The starting design is a 93-residue minibinder that rests its first and second helices against a largely helical patch of its target, the cytoplasmic chaperone TorD from Pseudomonadota.

Target sequence: MSTEITPFEALLQIVDAAGSQSKLAAALGVSSTAAWKWVQSSKRLPAEYVLTAERLYGVSRHDLRPDIYPRDYPPAGKLGRKRRDSHRLCEAAK

Starting design: SNNLPGLDEAKATDLLSQLAKVLEAHFHDSEIERTFDKIVKLFLESPIDARKIERNLKKLHRLLEGYHTKGSREAIKLVDQAMVVFQEAIAAN

From the binder's first helix, Leu16 leans on target Trp36 and Glu24 forms a salt bridge with target Lys37. From the second, Phe36, Val40 and Leu44 cover a surface made of target Gln21, Thr33 and Trp36, while Asp37 hydrogen-bonds to target Ser32 and Thr33. All structures and outcomes here are computed predictions, unverified by measurement. Each mutant is made from, and compared with, the best design so far, called the baseline.

Problem: Binder Leu16 lies against target Trp36. Does Leu16Val impair binding to the target?

Solution: Yes, binding is predicted to suffer. The mutant has no reliable placement on the target, so its contacts cannot be read. Valine is shorter than leucine and less comfortable in a helix, and it may fall short of the tryptophan ring.

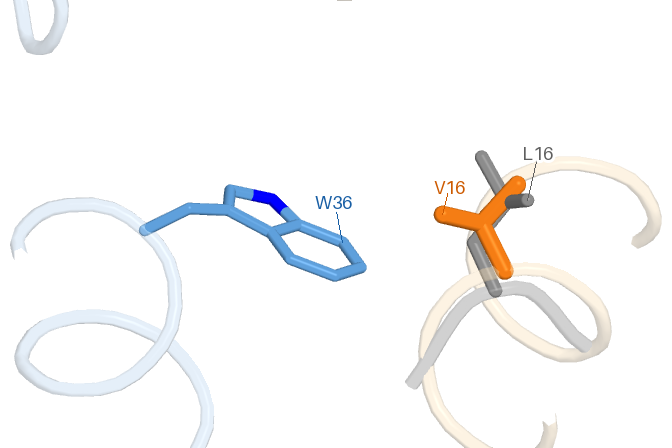
Leu16Val is shown beside target Trp36, with the old side chain in gray, the new one in orange and the target in blue. The close-ups each come from a single predicted structure, whose polar contacts are dashed; the discussion ignores those that don't recur across predictions.

Problem: Binder Phe36, in the second helix, rests on target Thr33. Is the effect of Phe36Arg on affinity positive, negative, or null?

Solution: Negative, by prediction, and the arrangement of the complex becomes uncertain. A flexible, charged arginine is probably a poor replacement for a flat, nonpolar ring that can cover threonine's methyl group.

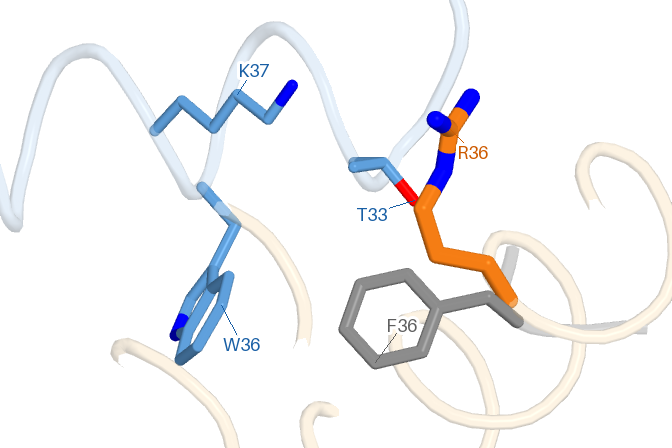
The Phe36Arg mutant is laid onto the earlier design's pose, near target Thr33, Trp36 and Lys37.

Problem: Binder Leu44, late in the second helix, touches target Gln21 and Trp36. Is Leu44Phe harmful or helpful?

Solution: Harmful, apparently, and the model cannot place this mutant with confidence. Phenylalanine keeps the position hydrophobic, which suggests that the trouble lies in fitting a larger, rigid ring into the space leucine occupies.

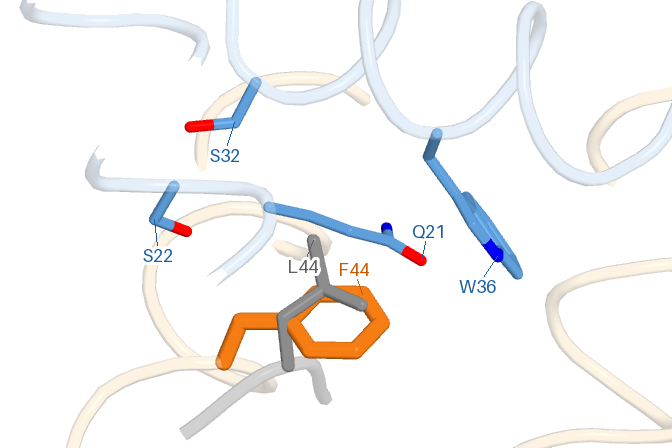
Leu44Phe is shown with target Gln21, Ser22, Ser32 and Trp36.

Problem: Leu44Arg alters the same binder contact with target Gln21 and Trp36. If it were adopted, would it be worth keeping for binding purposes?

Solution: No, predicted binding declines with it, and no dependable pose emerges. Arginine can stack on tryptophan, but here its length and the cost of partly burying a charge may outweigh that possibility.

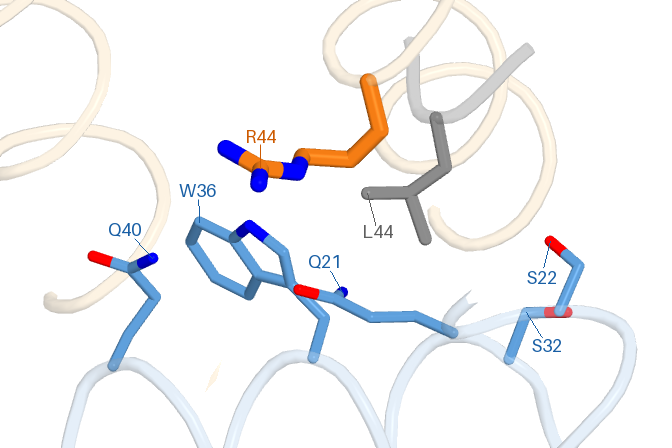
Leu44Arg appears among target Gln21, Ser22, Ser32, Trp36 and Gln40.

Problem: Binder Asp37 touches target Ser31 and hydrogen-bonds to the backbone of target Ser32 and Thr33, as well as to the Thr33 side chain. Would the Asp37Ser mutant outcompete the baseline for the target?

Solution: No, it is expected to lose, and its docking is unresolved. Aspartate suits the start of a target helix, where backbone NH groups lack partners. Serine, shorter and uncharged, probably cannot cap that helix in the same way.

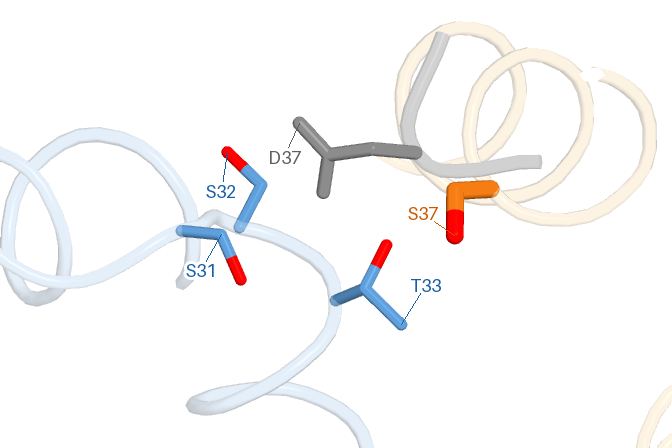
Asp37Ser is shown with target Ser31, Ser32 and Thr33.

Problem: Leu44His puts an imidazole ring where the binder's leucine meets target Gln21 and Trp36. Does it impair binding?

Solution: Yes, modelled binding is impaired, with no trustworthy pose to inspect. Phenylalanine, arginine and histidine differ widely in polarity yet all fall behind, suggesting that leucine's branched aliphatic shape matters here.

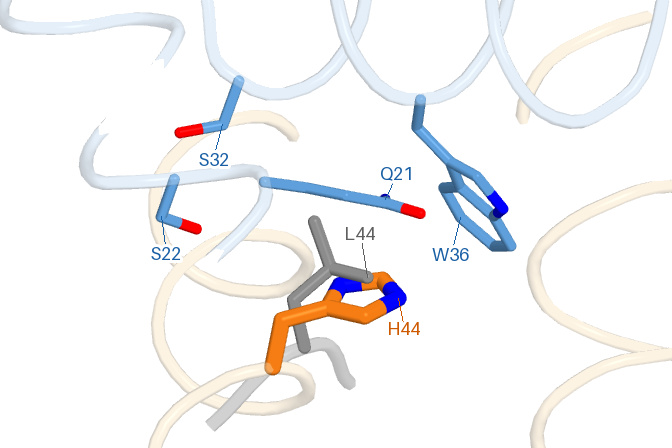
Leu44His appears beside target Gln21, Ser22, Ser32 and Trp36.

Problem: Asp37Tyr replaces the binder carboxylate that sits by target Ser31 and bonds to Ser32 and Thr33. Is its effect on affinity positive, negative, or null?

Solution: Negative, according to the model, which settles on no convincing complex. Tyrosine can form hydrogen bonds, but its hydroxyl lies beyond a bulky ring and probably overshoots the backbone groups that aspartate reaches.

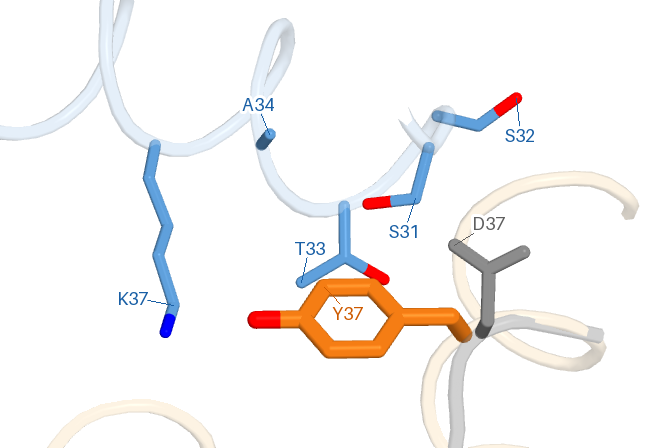
The Asp37Tyr mutant is laid onto the earlier design's pose, near target Ser31, Ser32, Thr33, Ala34 and Lys37.

Problem: Binder Glu45, in the loop after the second helix, has no consistent contact with the target. Is Glu45Asp harmful or helpful?

Solution: Helpful, apparently, and by a large predicted margin. Asp45 hydrogen-bonds to target Ser22, and binder Val40 gains contact with target Ser32. The charge is unchanged, so the likely benefit is geometric: a shorter, less mobile side chain holds its carboxylate where the serine can meet it. Glu45Asp is carried forward in the new baseline.

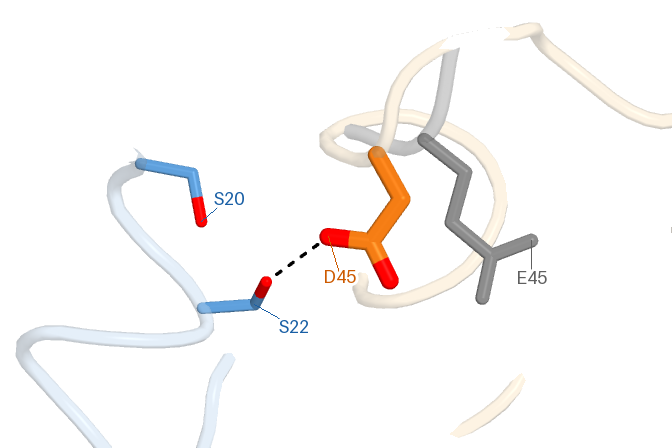
Glu45Asp is shown with target Ser20 and Ser22.

Problem: In this baseline, binder Phe36 still covers target Thr33. Would Phe36Gln be worth keeping for binding purposes?

Solution: No, computed binding declines. Gln36 stays against target Thr33 and adds a hydrogen bond to it, while binder Phe43 comes to touch target Trp36. These gains do not explain the decline. Taken with the arginine mutant, it suggests that a nonpolar ring is worth more here than a polar bond.

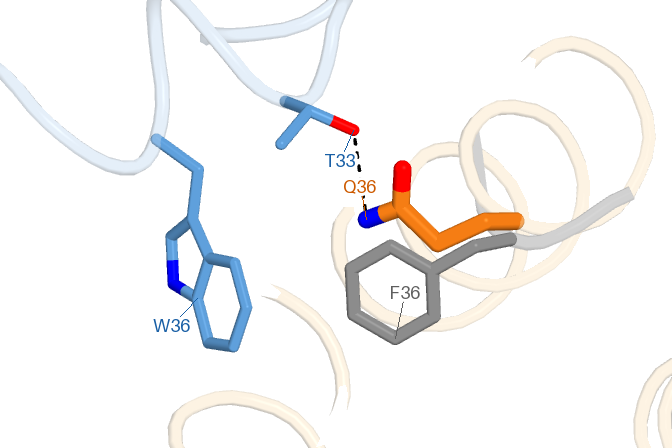
Phe36Gln appears beside target Thr33 and Trp36.

Problem: Binder Glu24, in the first helix, pairs its charge with target Lys37. Would the Glu24Tyr mutant outcompete the baseline?

Solution: No, the prediction is that it would lose. Tyr24 lies against target Thr33, and the salt bridge is gone. The new packing seemingly fails to repay the loss of a negative partner for the lysine.

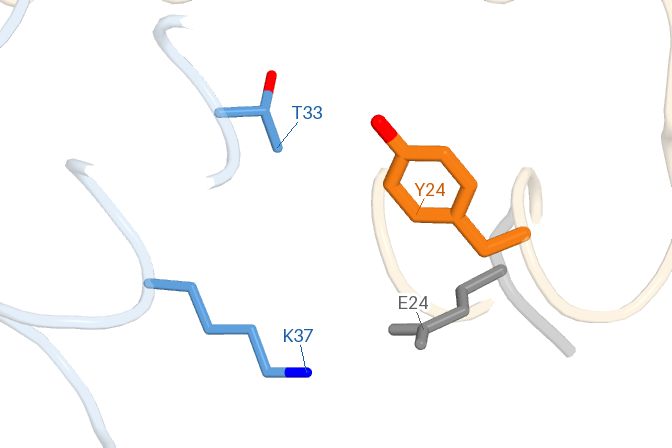
Glu24Tyr is shown with target Thr33 and Lys37.

Problem: Leu16Ala leaves a methyl group where the binder's leucine meets target Trp36. Does it impair binding?

Solution: Yes, predicted binding is greatly impaired. Ala16 still touches the tryptophan, but binder Phe36 loses contact with target Thr33. As with valine, a smaller side chain probably covers less of the ring, and the interface may shift in response.

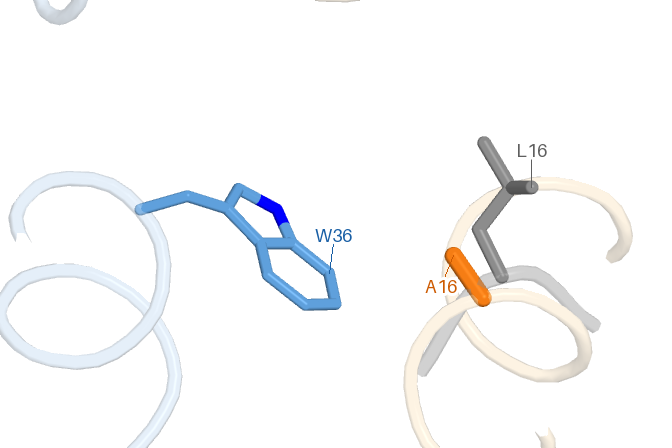
Leu16Ala appears beside target Trp36.

Problem: Binder Val40, in the second helix, nestles against target Ser32 and Trp36. Is the effect of Val40Gln on affinity positive, negative, or null?

Solution: Strongly negative in the model, which no longer positions the binder reliably. Valine sits in the midst of the interface, where a longer, polar side chain probably lacks both room and hydrogen-bond partners.

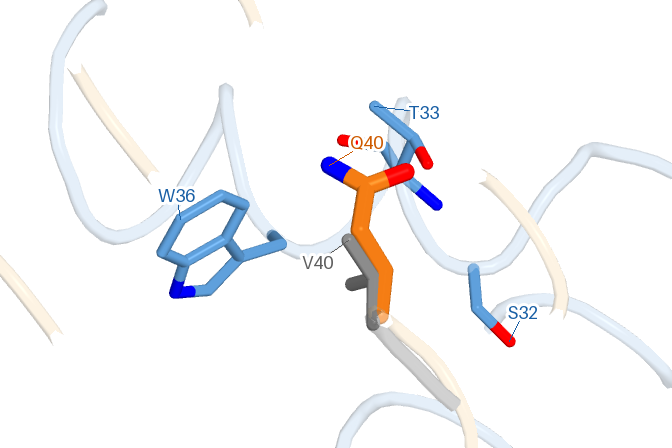
The Val40Gln mutant is laid onto the earlier design's pose, near target Ser32, Thr33 and Trp36.

Problem: Leu16Phe offers target Trp36 an aromatic neighbour in place of the binder's leucine. Is the substitution harmful or helpful?

Solution: Harmful, the prediction suggests. Phe16 keeps the contact with the tryptophan, but binder Val40 parts from target Ser32, perhaps because the ring props the surfaces apart. With alanine and valine also trailing, leucine appears to be the best fit of the sizes tried.

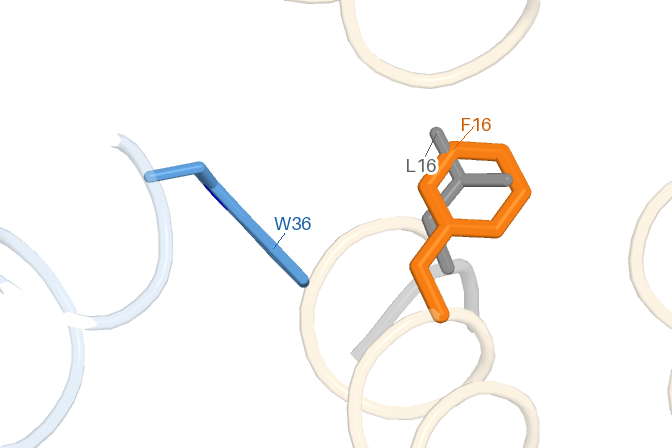
Leu16Phe is shown with target Trp36.

Problem: Binder Ser17, in the first helix, only grazes target Trp36. If Ser17Trp were adopted, would it be worth keeping?

Solution: Yes, predicted binding improves with it. Trp17 spreads across target Trp36, Lys37, Gln40 and Ser41. Its broad indole likely covers a stretch of target helix that serine is too small to reach. Ser17Trp joins Glu45Asp in the baseline.

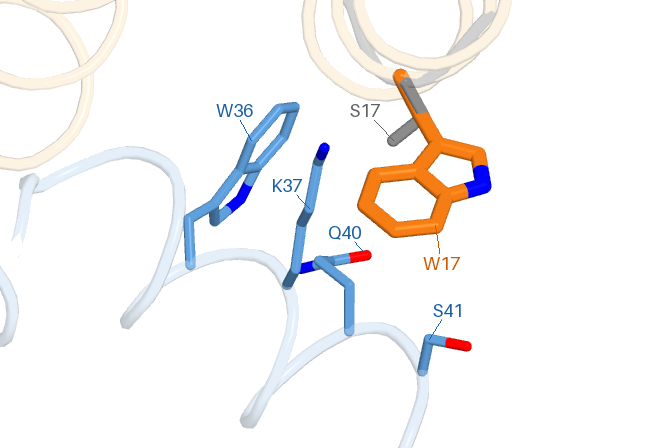
Ser17Trp appears among target Trp36, Lys37, Gln40 and Ser41.

Problem: Binder Leu44 continues to span target Gln21 and Trp36. Would the Leu44Ala mutant outcompete the updated baseline?

Solution: No, it is expected to lose. Ala44 retains target Gln21 but no longer reaches Trp36. Binder Val40 trades target Ser32 for Thr33, binder Lys41 meets target Ser22, and binder Asp45 bonds to that serine's backbone. These adjustments apparently do not compensate for uncovering part of the tryptophan.

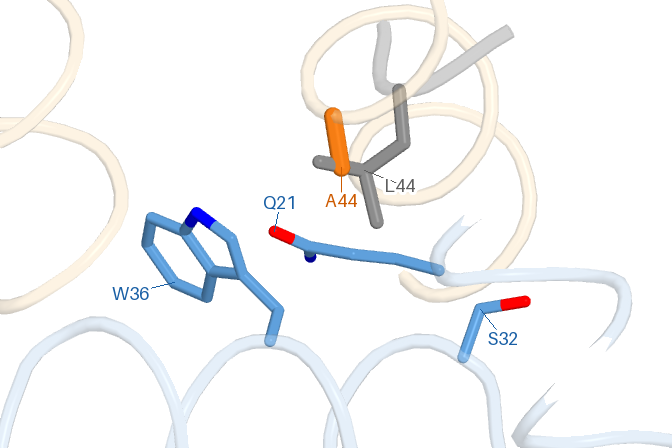
Leu44Ala is shown with target Gln21, Ser32 and Trp36.

Problem: Binder Asp37 now lies against target Ser31 and Ser32, keeping its hydrogen bonds to Ser32 and Thr33. Does Asp37Gln impair binding?

Solution: Yes, computed binding falls sharply, and the pose becomes doubtful. Glutamine can accept hydrogen bonds but is longer and neutral. Together with serine and tyrosine, it points to a need for aspartate's reach, its charge, or both.

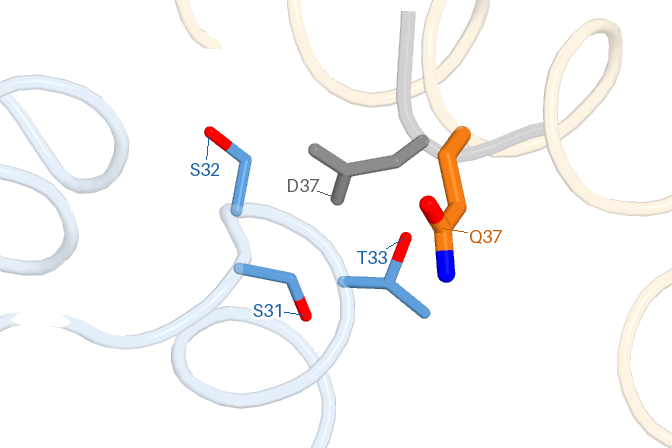
Asp37Gln appears beside target Ser31, Ser32 and Thr33.

Problem: Binder Lys41, in the second helix, makes only glancing contact with target Ser22 and Ser32. Is the effect of Lys41Met on affinity positive, negative, or null?

Solution: Negative, as modelled. The backbone of Met41 hydrogen-bonds to target Ser22, but binder Asp45 loses its bond to that serine, and binder Phe36 leaves target Thr33. The new bond may come at the expense of a more useful one, so even a lightly engaged residue can matter to its neighbours.

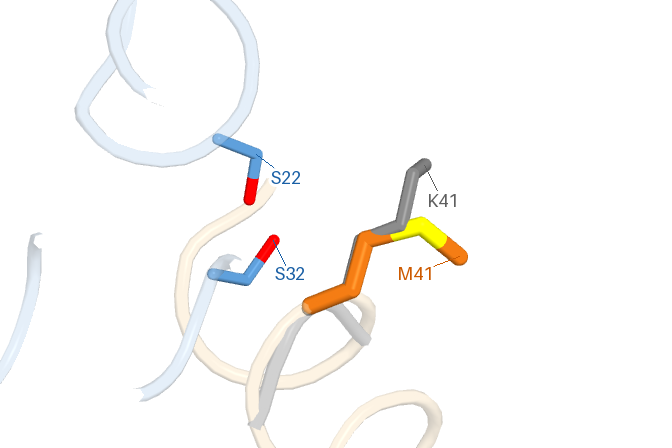
Lys41Met is shown with target Ser22 and Ser32.

Problem: Binder Thr13, in the first helix, just brushes target Trp36 and Gln40. Is Thr13Asn harmful or helpful?

Solution: Helpful, by prediction. Asn13 hydrogen-bonds to both target residues and rests against the tryptophan, while binder Phe36 switches from target Thr33 to target Trp36. Asparagine's amide can both donate and accept hydrogen bonds, and it probably reaches partners that threonine's hydroxyl cannot. Thr13Asn enters the baseline.

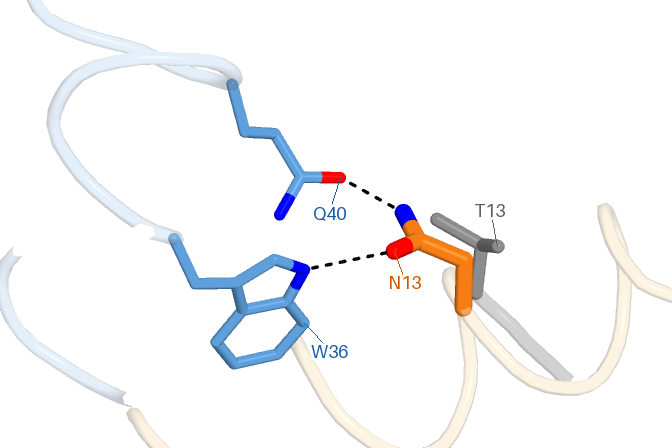
Thr13Asn appears beside target Trp36 and Gln40.

The best design overall combines Thr13Asn, Ser17Trp and Glu45Asp. It is predicted to bind far better than the starting design, and its interface is modelled with confidence.

Final design: SNNLPGLDEAKANDLLWQLAKVLEAHFHDSEIERTFDKIVKLFLDSPIDARKIERNLKKLHRLLEGYHTKGSREAIKLVDQAMVVFQEAIAAN

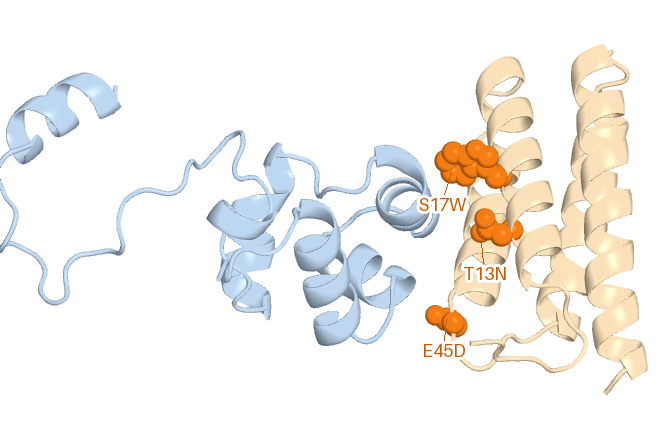
The whole final complex is shown with the target in pale blue, the binder in pale orange and the side chains that differ from the start as orange spheres.

The predictions favor a binder that surrounds target Trp36 with closely fitted nonpolar side chains: leucine at binder positions 16 and 44, compact valine at 40 and phenylalanine at 36. A broad tryptophan at binder position 17 extends this cover to target Lys37, Gln40 and Ser41.

Around that core, they favor precisely placed polar groups. Binder Asp37 caps the target helix at Ser32 and Thr33, binder Asp45 reaches target Ser22, binder Asn13 bonds to target Trp36 and Gln40, and binder Glu24 pairs with target Lys37.

On the binder, the predictions argue against shrinking or enlarging either leucine, putting long polar side chains at 36 or 40, giving up the carboxylate at 24 or 37, and replacing Lys41 with methionine. The modelled gains all come from positions that had little or no contact with the target, while the well-engaged side chains fare best as they are.